Researcher: The target is a bacterial HicB-like antitoxin, possibly a single domain of it, and the binder is a nanobody.

The target sequence is: MRYLVVIEKGSDNYSAYLPDVPGCVAAGRTPEETLQLLAEALELHLEGLKEDGLPIPTPTSVANYIEIEHVSAG

The starting nanobody is: EVQLVESGGGLVQPGGSLRLSCAASGRTFSIDIMAWYRQAPGKGRELVAGITSNGRADYADSVKGRFTISRDNAKNTLYLQMNSLRPEDTAVYYCVAATYGSAISPYGLRAGKDYWGQGTLVTVSS

Here is the predicted structure of the unmutated complex.
Amino acid sequence: MRYLVVIEKGSDNYSAYLPDVPGCVAAGRTPEETLQLLAEALELHLEGLKEDGLPIPTPTSVANYIEIEHVSAG
Amino acid sequence: EVQLVESGGGLVQPGGSLRLSCAASGRTFSIDIMAWYRQAPGKGRELVAGITSNGRADYADSVKGRFTISRDNAKNTLYLQMNSLRPEDTAVYYCVAATYGSAISPYGLRAGKDYWGQGTLVTVSS
Repeated sequence: MRYLVVIEKGSDNYSAYLPDVPGCVAAGRTPEETLQLLAEALELHLEGLKEDGLPIPTPTSVANYIEIEHVSAG
Repeated sequence: EVQLVESGGGLVQPGGSLRLSCAASGRTFSIDIMAWYRQAPGKGRELVAGITSNGRADYADSVKGRFTISRDNAKNTLYLQMNSLRPEDTAVYYCVAATYGSAISPYGLRAGKDYWGQGTLVTVSS
């Protein structure tokens, strides 16, 4: 089972979240570290949902890119 | 080091409102995630709400629709607006700031570096 992850670059760090699993967020110094941290939080979260008898979220999100004409670069 | 000081706790009647604040200070300060946790008497610590530096917020189910987390990055301040308070919201509320190397979920915190305040007591009682 796979969940989409969105990794966001900040000024000197990275953040990550899962569109289909609210409540899990991570932050790290590289995209790779941030993904690893998010994966750990996700496992803990899914384990907690199972123990509480709550539904496991279904992965439904996909990501894509839209090509547009060159926008001014400042 | 980052230091966190909570304020705004107190005694309030059921149905009332409180606004918690958390002032964060430190000379080299990059906070990606801030959160409120609470600990009720005789219970473990639980996540209330978290917010990323770009304003993405999430909430425990028990407080959705009643509590609003927000942050002011320019002031390094975290807020929790608590409305429609119930006796089960009685707890010590802790401010948490996580820099790189951390992750949170309602079922736990994974942290390389995280900072905790000393807490502010909220009592909801007639």

Where do they meet?

Modeller: The site spans target strands, adjoining loops and a helical face. All structures and binding effects here are inferred by computation, not observed. Numbering is sequential along each chain, without an antibody scheme.

Researcher: What does D32H do? The binder's Asp32, in CDR1, hydrogen-bonds to target Asn13 and rests against Ala27.

Modeller: It is predicted to be strongly deleterious compared with the start. No reliable pose emerges, so I can only suggest that the ring fits poorly where the small carboxylate sits.

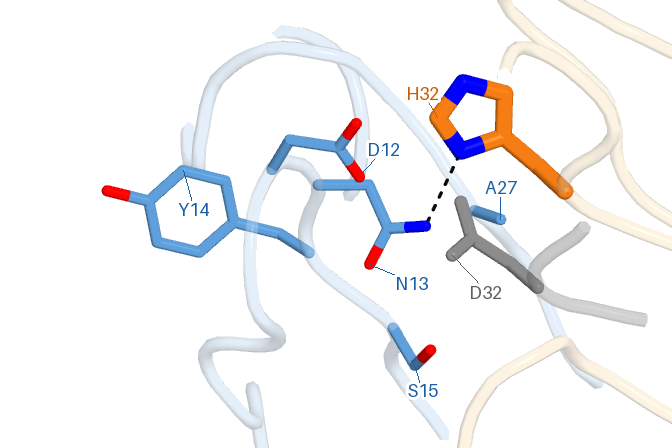
D32H near target Asn13 and Ala27, with the old side chain gray, the new one orange and target residues blue. Only one of the repeated predictions is pictured each time, with dashes for its possible hydrogen bonds; the text follows the consensus of the predictions, so the two can differ.

Researcher: And S105I, in CDR3, where serine lies against target His45?

Modeller: This candidate is expected to be a weaker binder than the start. Its placement is uncertain, though a branched side chain may crowd the helix.

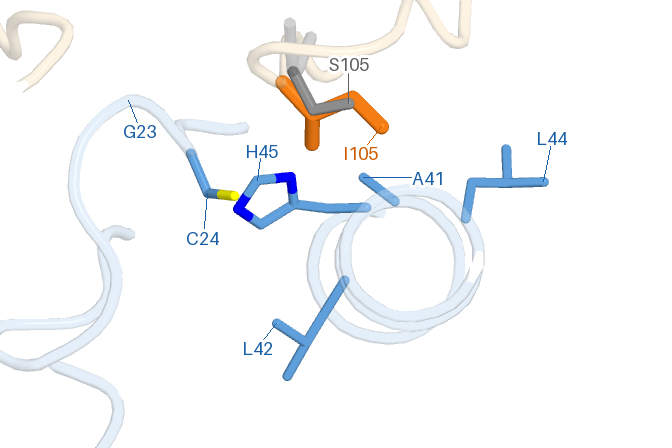
S105I with target Cys24 and His45.

Researcher: Binder Ser102 makes a backbone-to-backbone hydrogen bond with target Ala27. How does S102A fare?

Modeller: It is computed to be favorable and becomes the best design so far. Alanine keeps the same bond, so the contacts do not explain the gain.

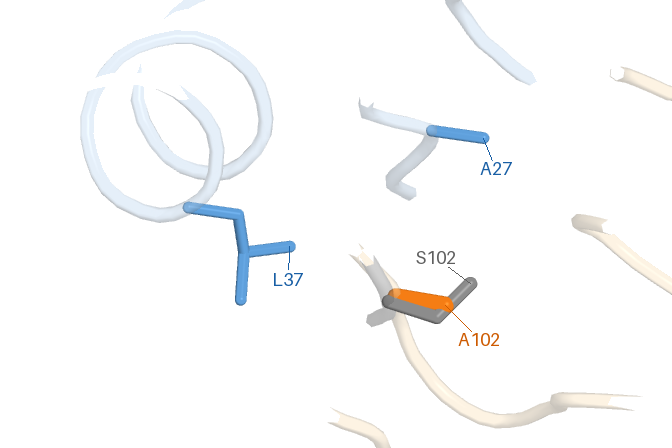
S102A beside target Ala27 and Leu37.

Researcher: With Ala102 carried forward, what about S30R? That CDR1 serine hydrogen-bonds to target Asp12.

Modeller: The substitution is predicted to be neutral and is not kept. Arginine forms a salt bridge with Asp12 and touches target Asn13, but the cost of ordering a flexible side chain may cancel the benefit.

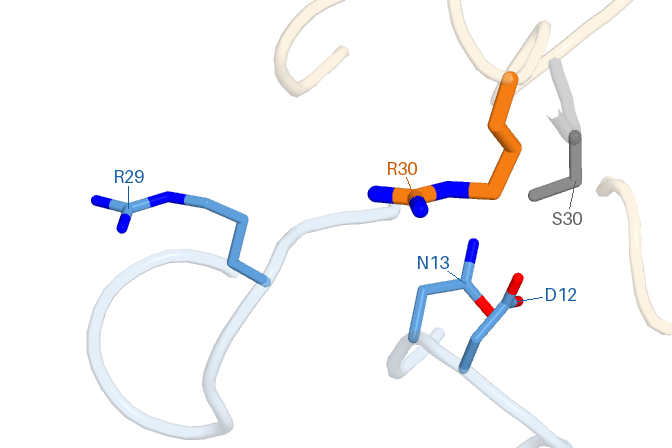
S30R near target Asp12 and Asn13.

Researcher: In CDR2, N54R replaces an asparagine that hydrogen-bonds to target Ser15. What follows?

Modeller: The modelled interface deteriorates, so asparagine stays. Arginine lies against target Glu8 and bonds to the backbone of Lys9, which probably fails to make up for the Ser15 bond.

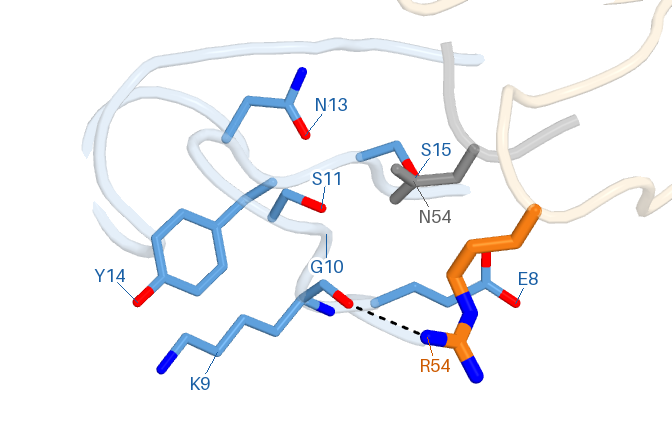
N54R with target Glu8, Lys9 and Ser15.

Researcher: Binder Ile33 covers target Val25, Ala26 and Ala27. What happens with I33H?

Modeller: It is computed to be highly unfavorable and is dropped. There is no dependable pose to inspect, but polar histidine plausibly suits this nonpolar stretch of strand less well.

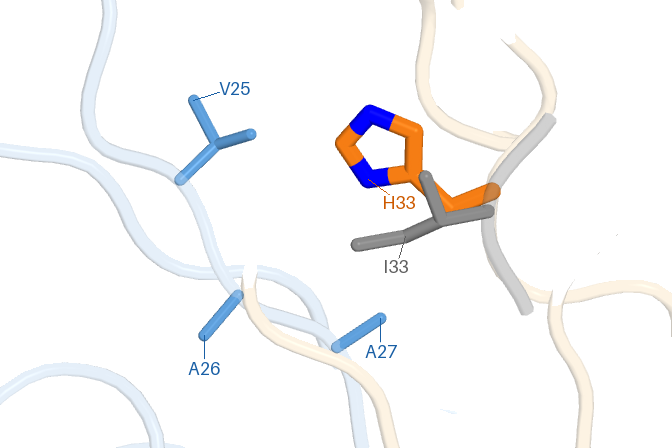
I33H by target Val25, Ala26 and Ala27.

Researcher: Gly108 in CDR3 has no consistent target contact. What does G108T do?

Modeller: The modelled interface improves, and Thr108 joins Ala102 in the best design so far. Threonine reaches Ala41 and Leu44 on the target helix, while binder Ser105 gains a hydrogen bond to target His45. It likely fills unused space and may steady the loop.

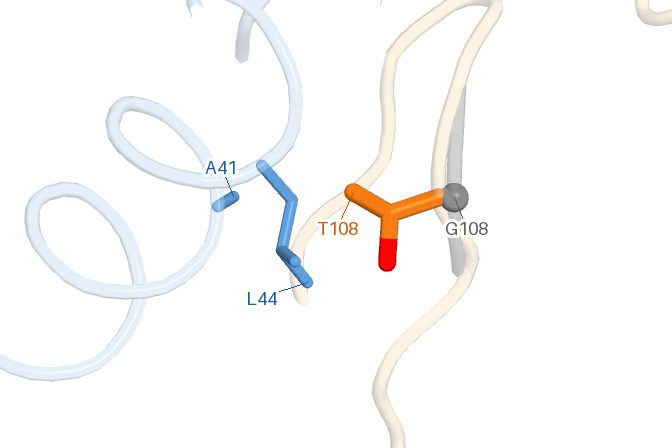
G108T beside target Ala41 and Leu44.

Researcher: Its neighbour Tyr107 lies across target His45, Gly48, Leu49 and Asp52, hydrogen-bonding to Asp52. What about Y107E?

Modeller: That is expected to be a much weaker binder. Glutamate touches target Leu44, His45 and Gly48 and bonds to His45, but gives up Leu49 and Asp52. Although binder Asp58 picks up target Pro22, binder Ser105 loses its contact with His45. Losing the ring's broad coverage probably matters, and tyrosine stays.

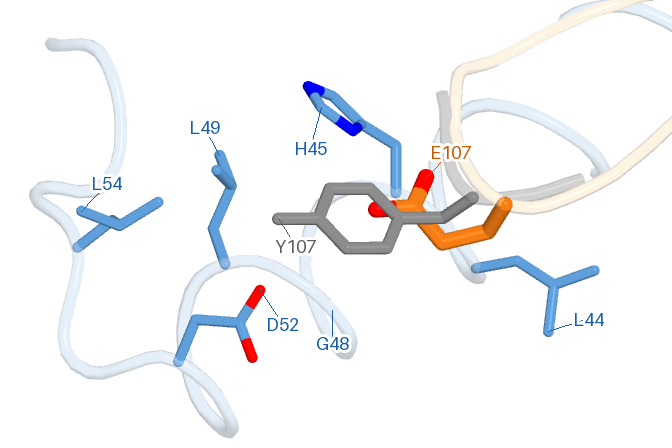
Y107E with target His45, Leu49 and Asp52.

Researcher: In the best design so far, binder Ser30 only grazes target Arg29. And S30L?

Modeller: The modelled interface is about as good as before, so serine remains. Leucine bonds to Arg29 through its own backbone, suggesting that its side chain adds little.

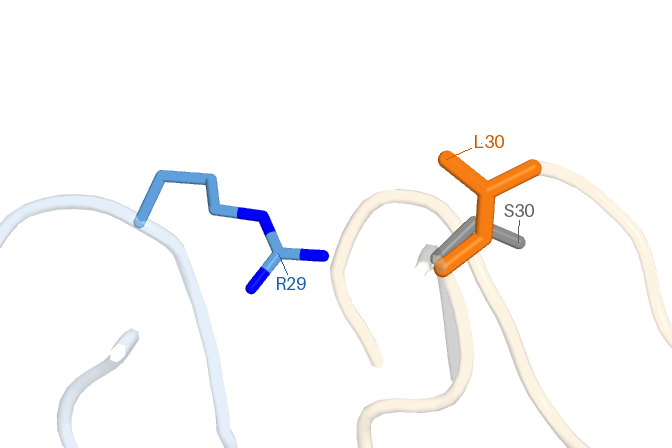
S30L near target Arg29.

Researcher: Asp58 in CDR2 touches target Gly23 and hydrogen-bonds to its backbone. How does D58A compare?

Modeller: It is predicted to be strongly beneficial and is carried forward with Ala102 and Thr108. Alanine sits against target Gly23 and Val25, and binder Ser30 regains its bond to target Asp12. Partly burying a charge beside valine likely costs more than aspartate's hydrogen bond repays.

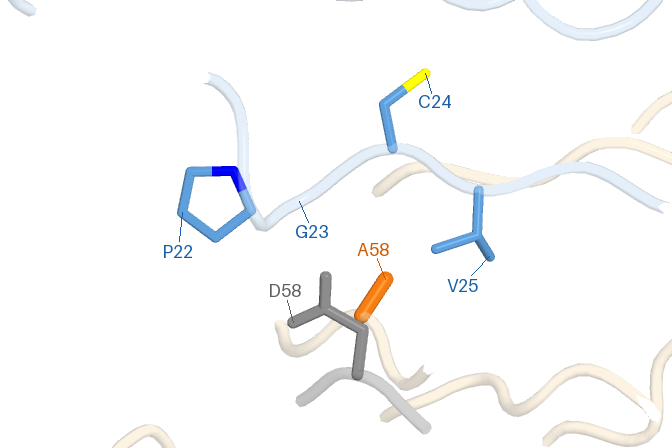
D58A beside target Gly23 and Val25.

Researcher: What of G101E? This CDR3 glycine just brushes target Ala27, Gly28, Glu33 and Leu37.

Modeller: The modelled interface deteriorates sharply, so glycine stays. Glutamate presses against Leu37 and Glu33, where the like charges probably repel. Binder Ser30 also loses its bond to target Asp12, and binder Thr52 its contact with Ala27.

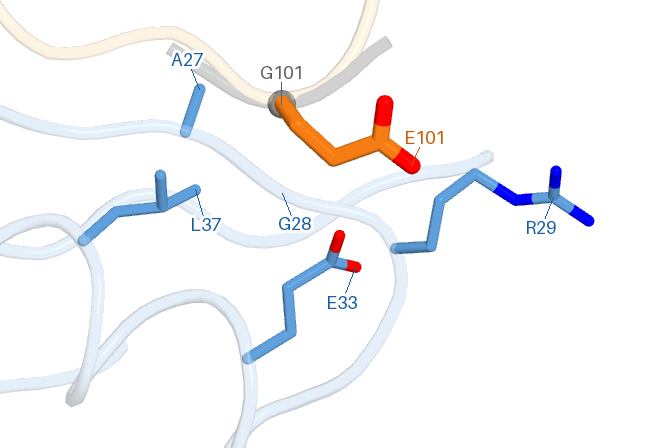
G101E near target Glu33 and Leu37.

Researcher: Y107M replaces the tyrosine spanning the target helix from His45 to Asp52. What is the result?

Modeller: It is computed to be very unfavorable and is set aside. Methionine still meets target His45, Gly48 and Leu49 but misses Asp52, suggesting that nonpolar contact alone cannot replace a rigid ring with a hydroxyl.

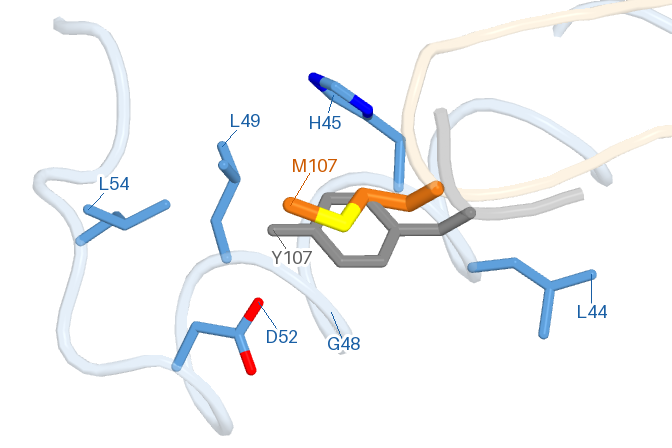
Y107M with target His45, Gly48, Leu49 and Asp52.

Researcher: Binder Ser105 now touches target Cys24 and His45 and hydrogen-bonds to the histidine. What does S105Q give?

Modeller: A much weaker binder is expected. Glutamine contacts target Ala41, Leu44 and His45 without that bond. Binder Ile104 gains target Val25, but binder Tyr107 and Thr108 lose target Leu49 and Ala41, respectively. The longer side chain seems to displace its neighbours.

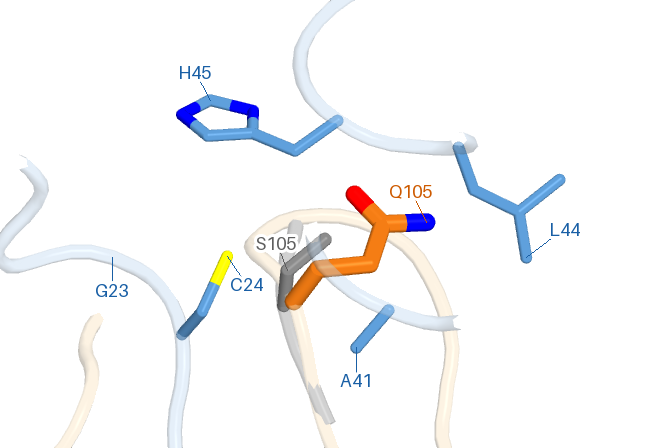
S105Q among target Cys24, Ala41, Leu44 and His45.

Researcher: Arg56 in CDR2 forms a salt bridge with target Glu8, and both touches and hydrogen-bonds to Tyr17. How about R56M?

Modeller: It is predicted to be neutral, so arginine is retained. Methionine lies along target Glu8, Ser15, Ala16 and Tyr17, while binder Asn54 loses its Ser15 bond. Wider packing may offset the lost polar interactions.

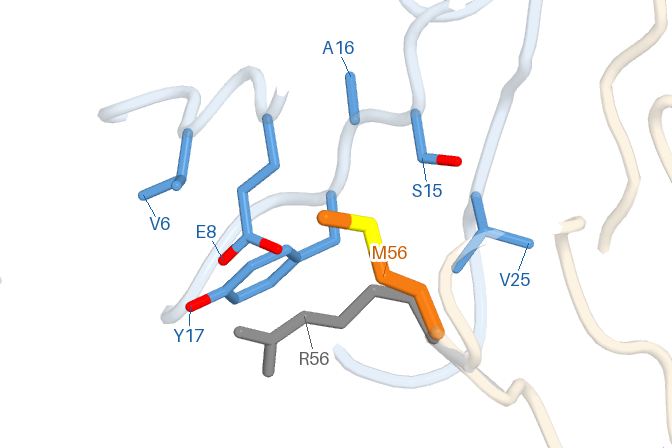
R56M with target Glu8, Ser15, Ala16 and Tyr17.

Researcher: And D32N, at the aspartate that bonds to target Asn13 and touches Ala27?

Modeller: This substitution is predicted to be deleterious. Asparagine preserves those contacts, but binder Ser30 loses its bond to target Asp12, and binder Ile33 slips off target Val25. Taken with D32H, this suggests that aspartate helps position CDR1.

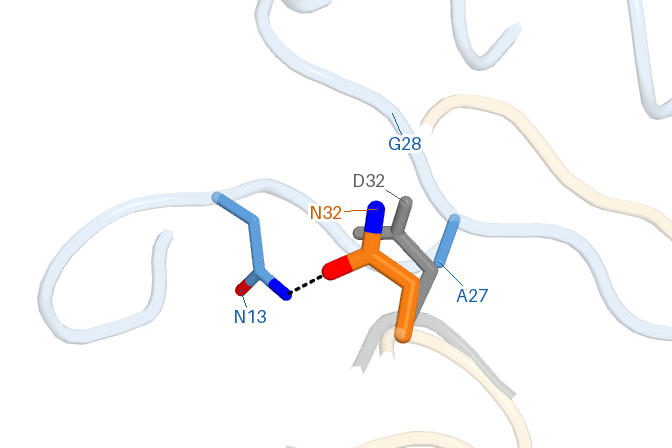
D32N beside target Asn13 and Ala27.

Researcher: What happens with S105L, replacing the serine that sits by target Cys24 and bonds to His45?

Modeller: It is computed to be strongly unfavorable. Leucine meets target Ala41, Leu44 and His45. Binder Ile104 and Arg110 gain contacts, but binder Ser30, Ile33 and Tyr107 lose target Asp12, Val25 and His45, respectively. Isoleucine, glutamine and leucine together point to a size limit here.

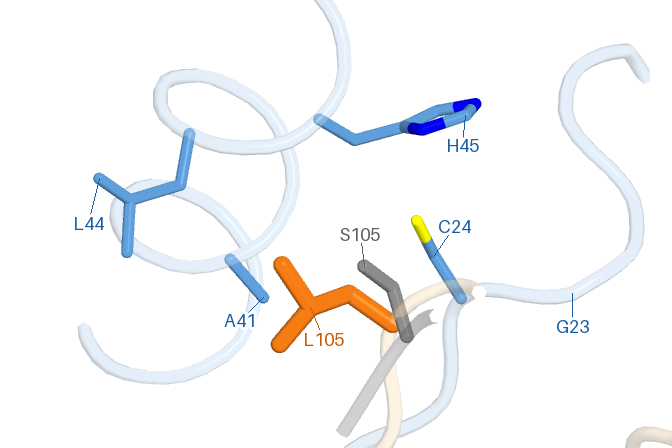
S105L among target Ala41, Leu44 and His45.

Researcher: Y107R changes the tyrosine that covers target His45, Gly48 and Leu49 and bonds to Asp52. How does it fare?

Modeller: The candidate is expected to be a weaker binder. Arginine keeps Gly48 and forms salt bridges with target Glu51 and Asp52, but leaves His45 and Leu49, and binder Ser105 loses its His45 bond. Charge pairing apparently compensates only partly for the ring.

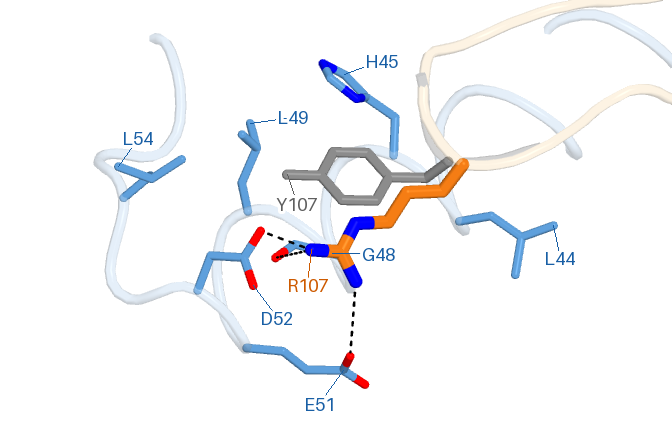
Y107R near target Gly48, Glu51 and Asp52.

Researcher: Arg110 in CDR3 makes only glancing contact with target Glu40. What does R110N do?

Modeller: It is predicted to be neutral and is not adopted. Asparagine merely skims target Leu37 and Glu40, so this position probably contributes little.

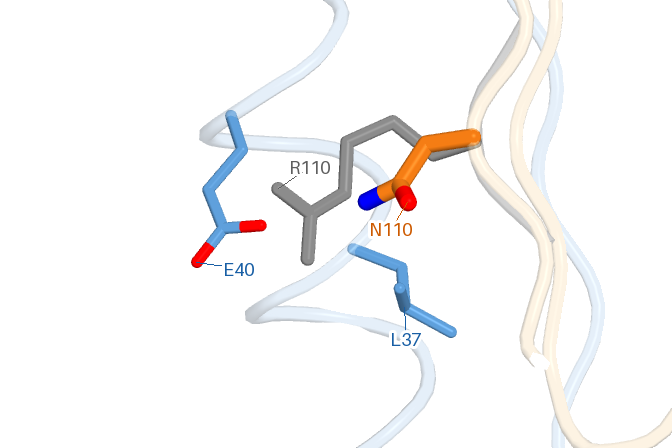
R110N by target Leu37 and Glu40.

Researcher: Which design ranks highest overall?

Modeller: The one with D58A+S102A+G108T. It is expected to be a much stronger binder than the start, and its interface is modelled with confidence.

Its sequence is: EVQLVESGGGLVQPGGSLRLSCAASGRTFSIDIMAWYRQAPGKGRELVAGITSNGRAAYADSVKGRFTISRDNAKNTLYLQMNSLRPEDTAVYYCVAATYGAAISPYTLRAGKDYWGQGTLVTVSS

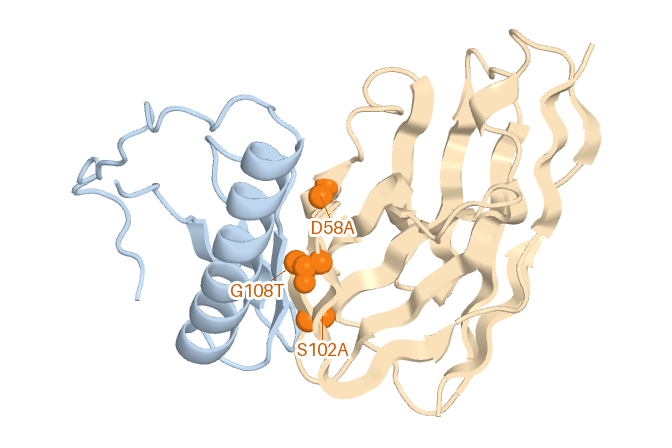
The whole final complex, with the target pale blue, the binder pale orange and the side chains of D58A+S102A+G108T as orange spheres.

Researcher: What does this target want from a binder?

Modeller: The predictions favor backbone pairing of binder Ala102 and Ile104 with target Ala27 and Val25, flanked by nonpolar binder Ile33, Ala58 and Ala103. Against the target helix, they favor a small hydrogen-bonding serine at 105, tyrosine's ring and hydroxyl at 107, and compact threonine at 108. Short polar side chains, binder Asp32 and Asn54, suit target Asn13 and Ser15. Binder positions 30, 56 and 110 tolerate the substitutions tried.

They disfavor bulk at binder position 105, acidic side chains at 58 or 101, histidine at 32 or 33, asparagine at 32, arginine at 54, and trading Tyr107 for a flexible side chain, even one that forms salt bridges.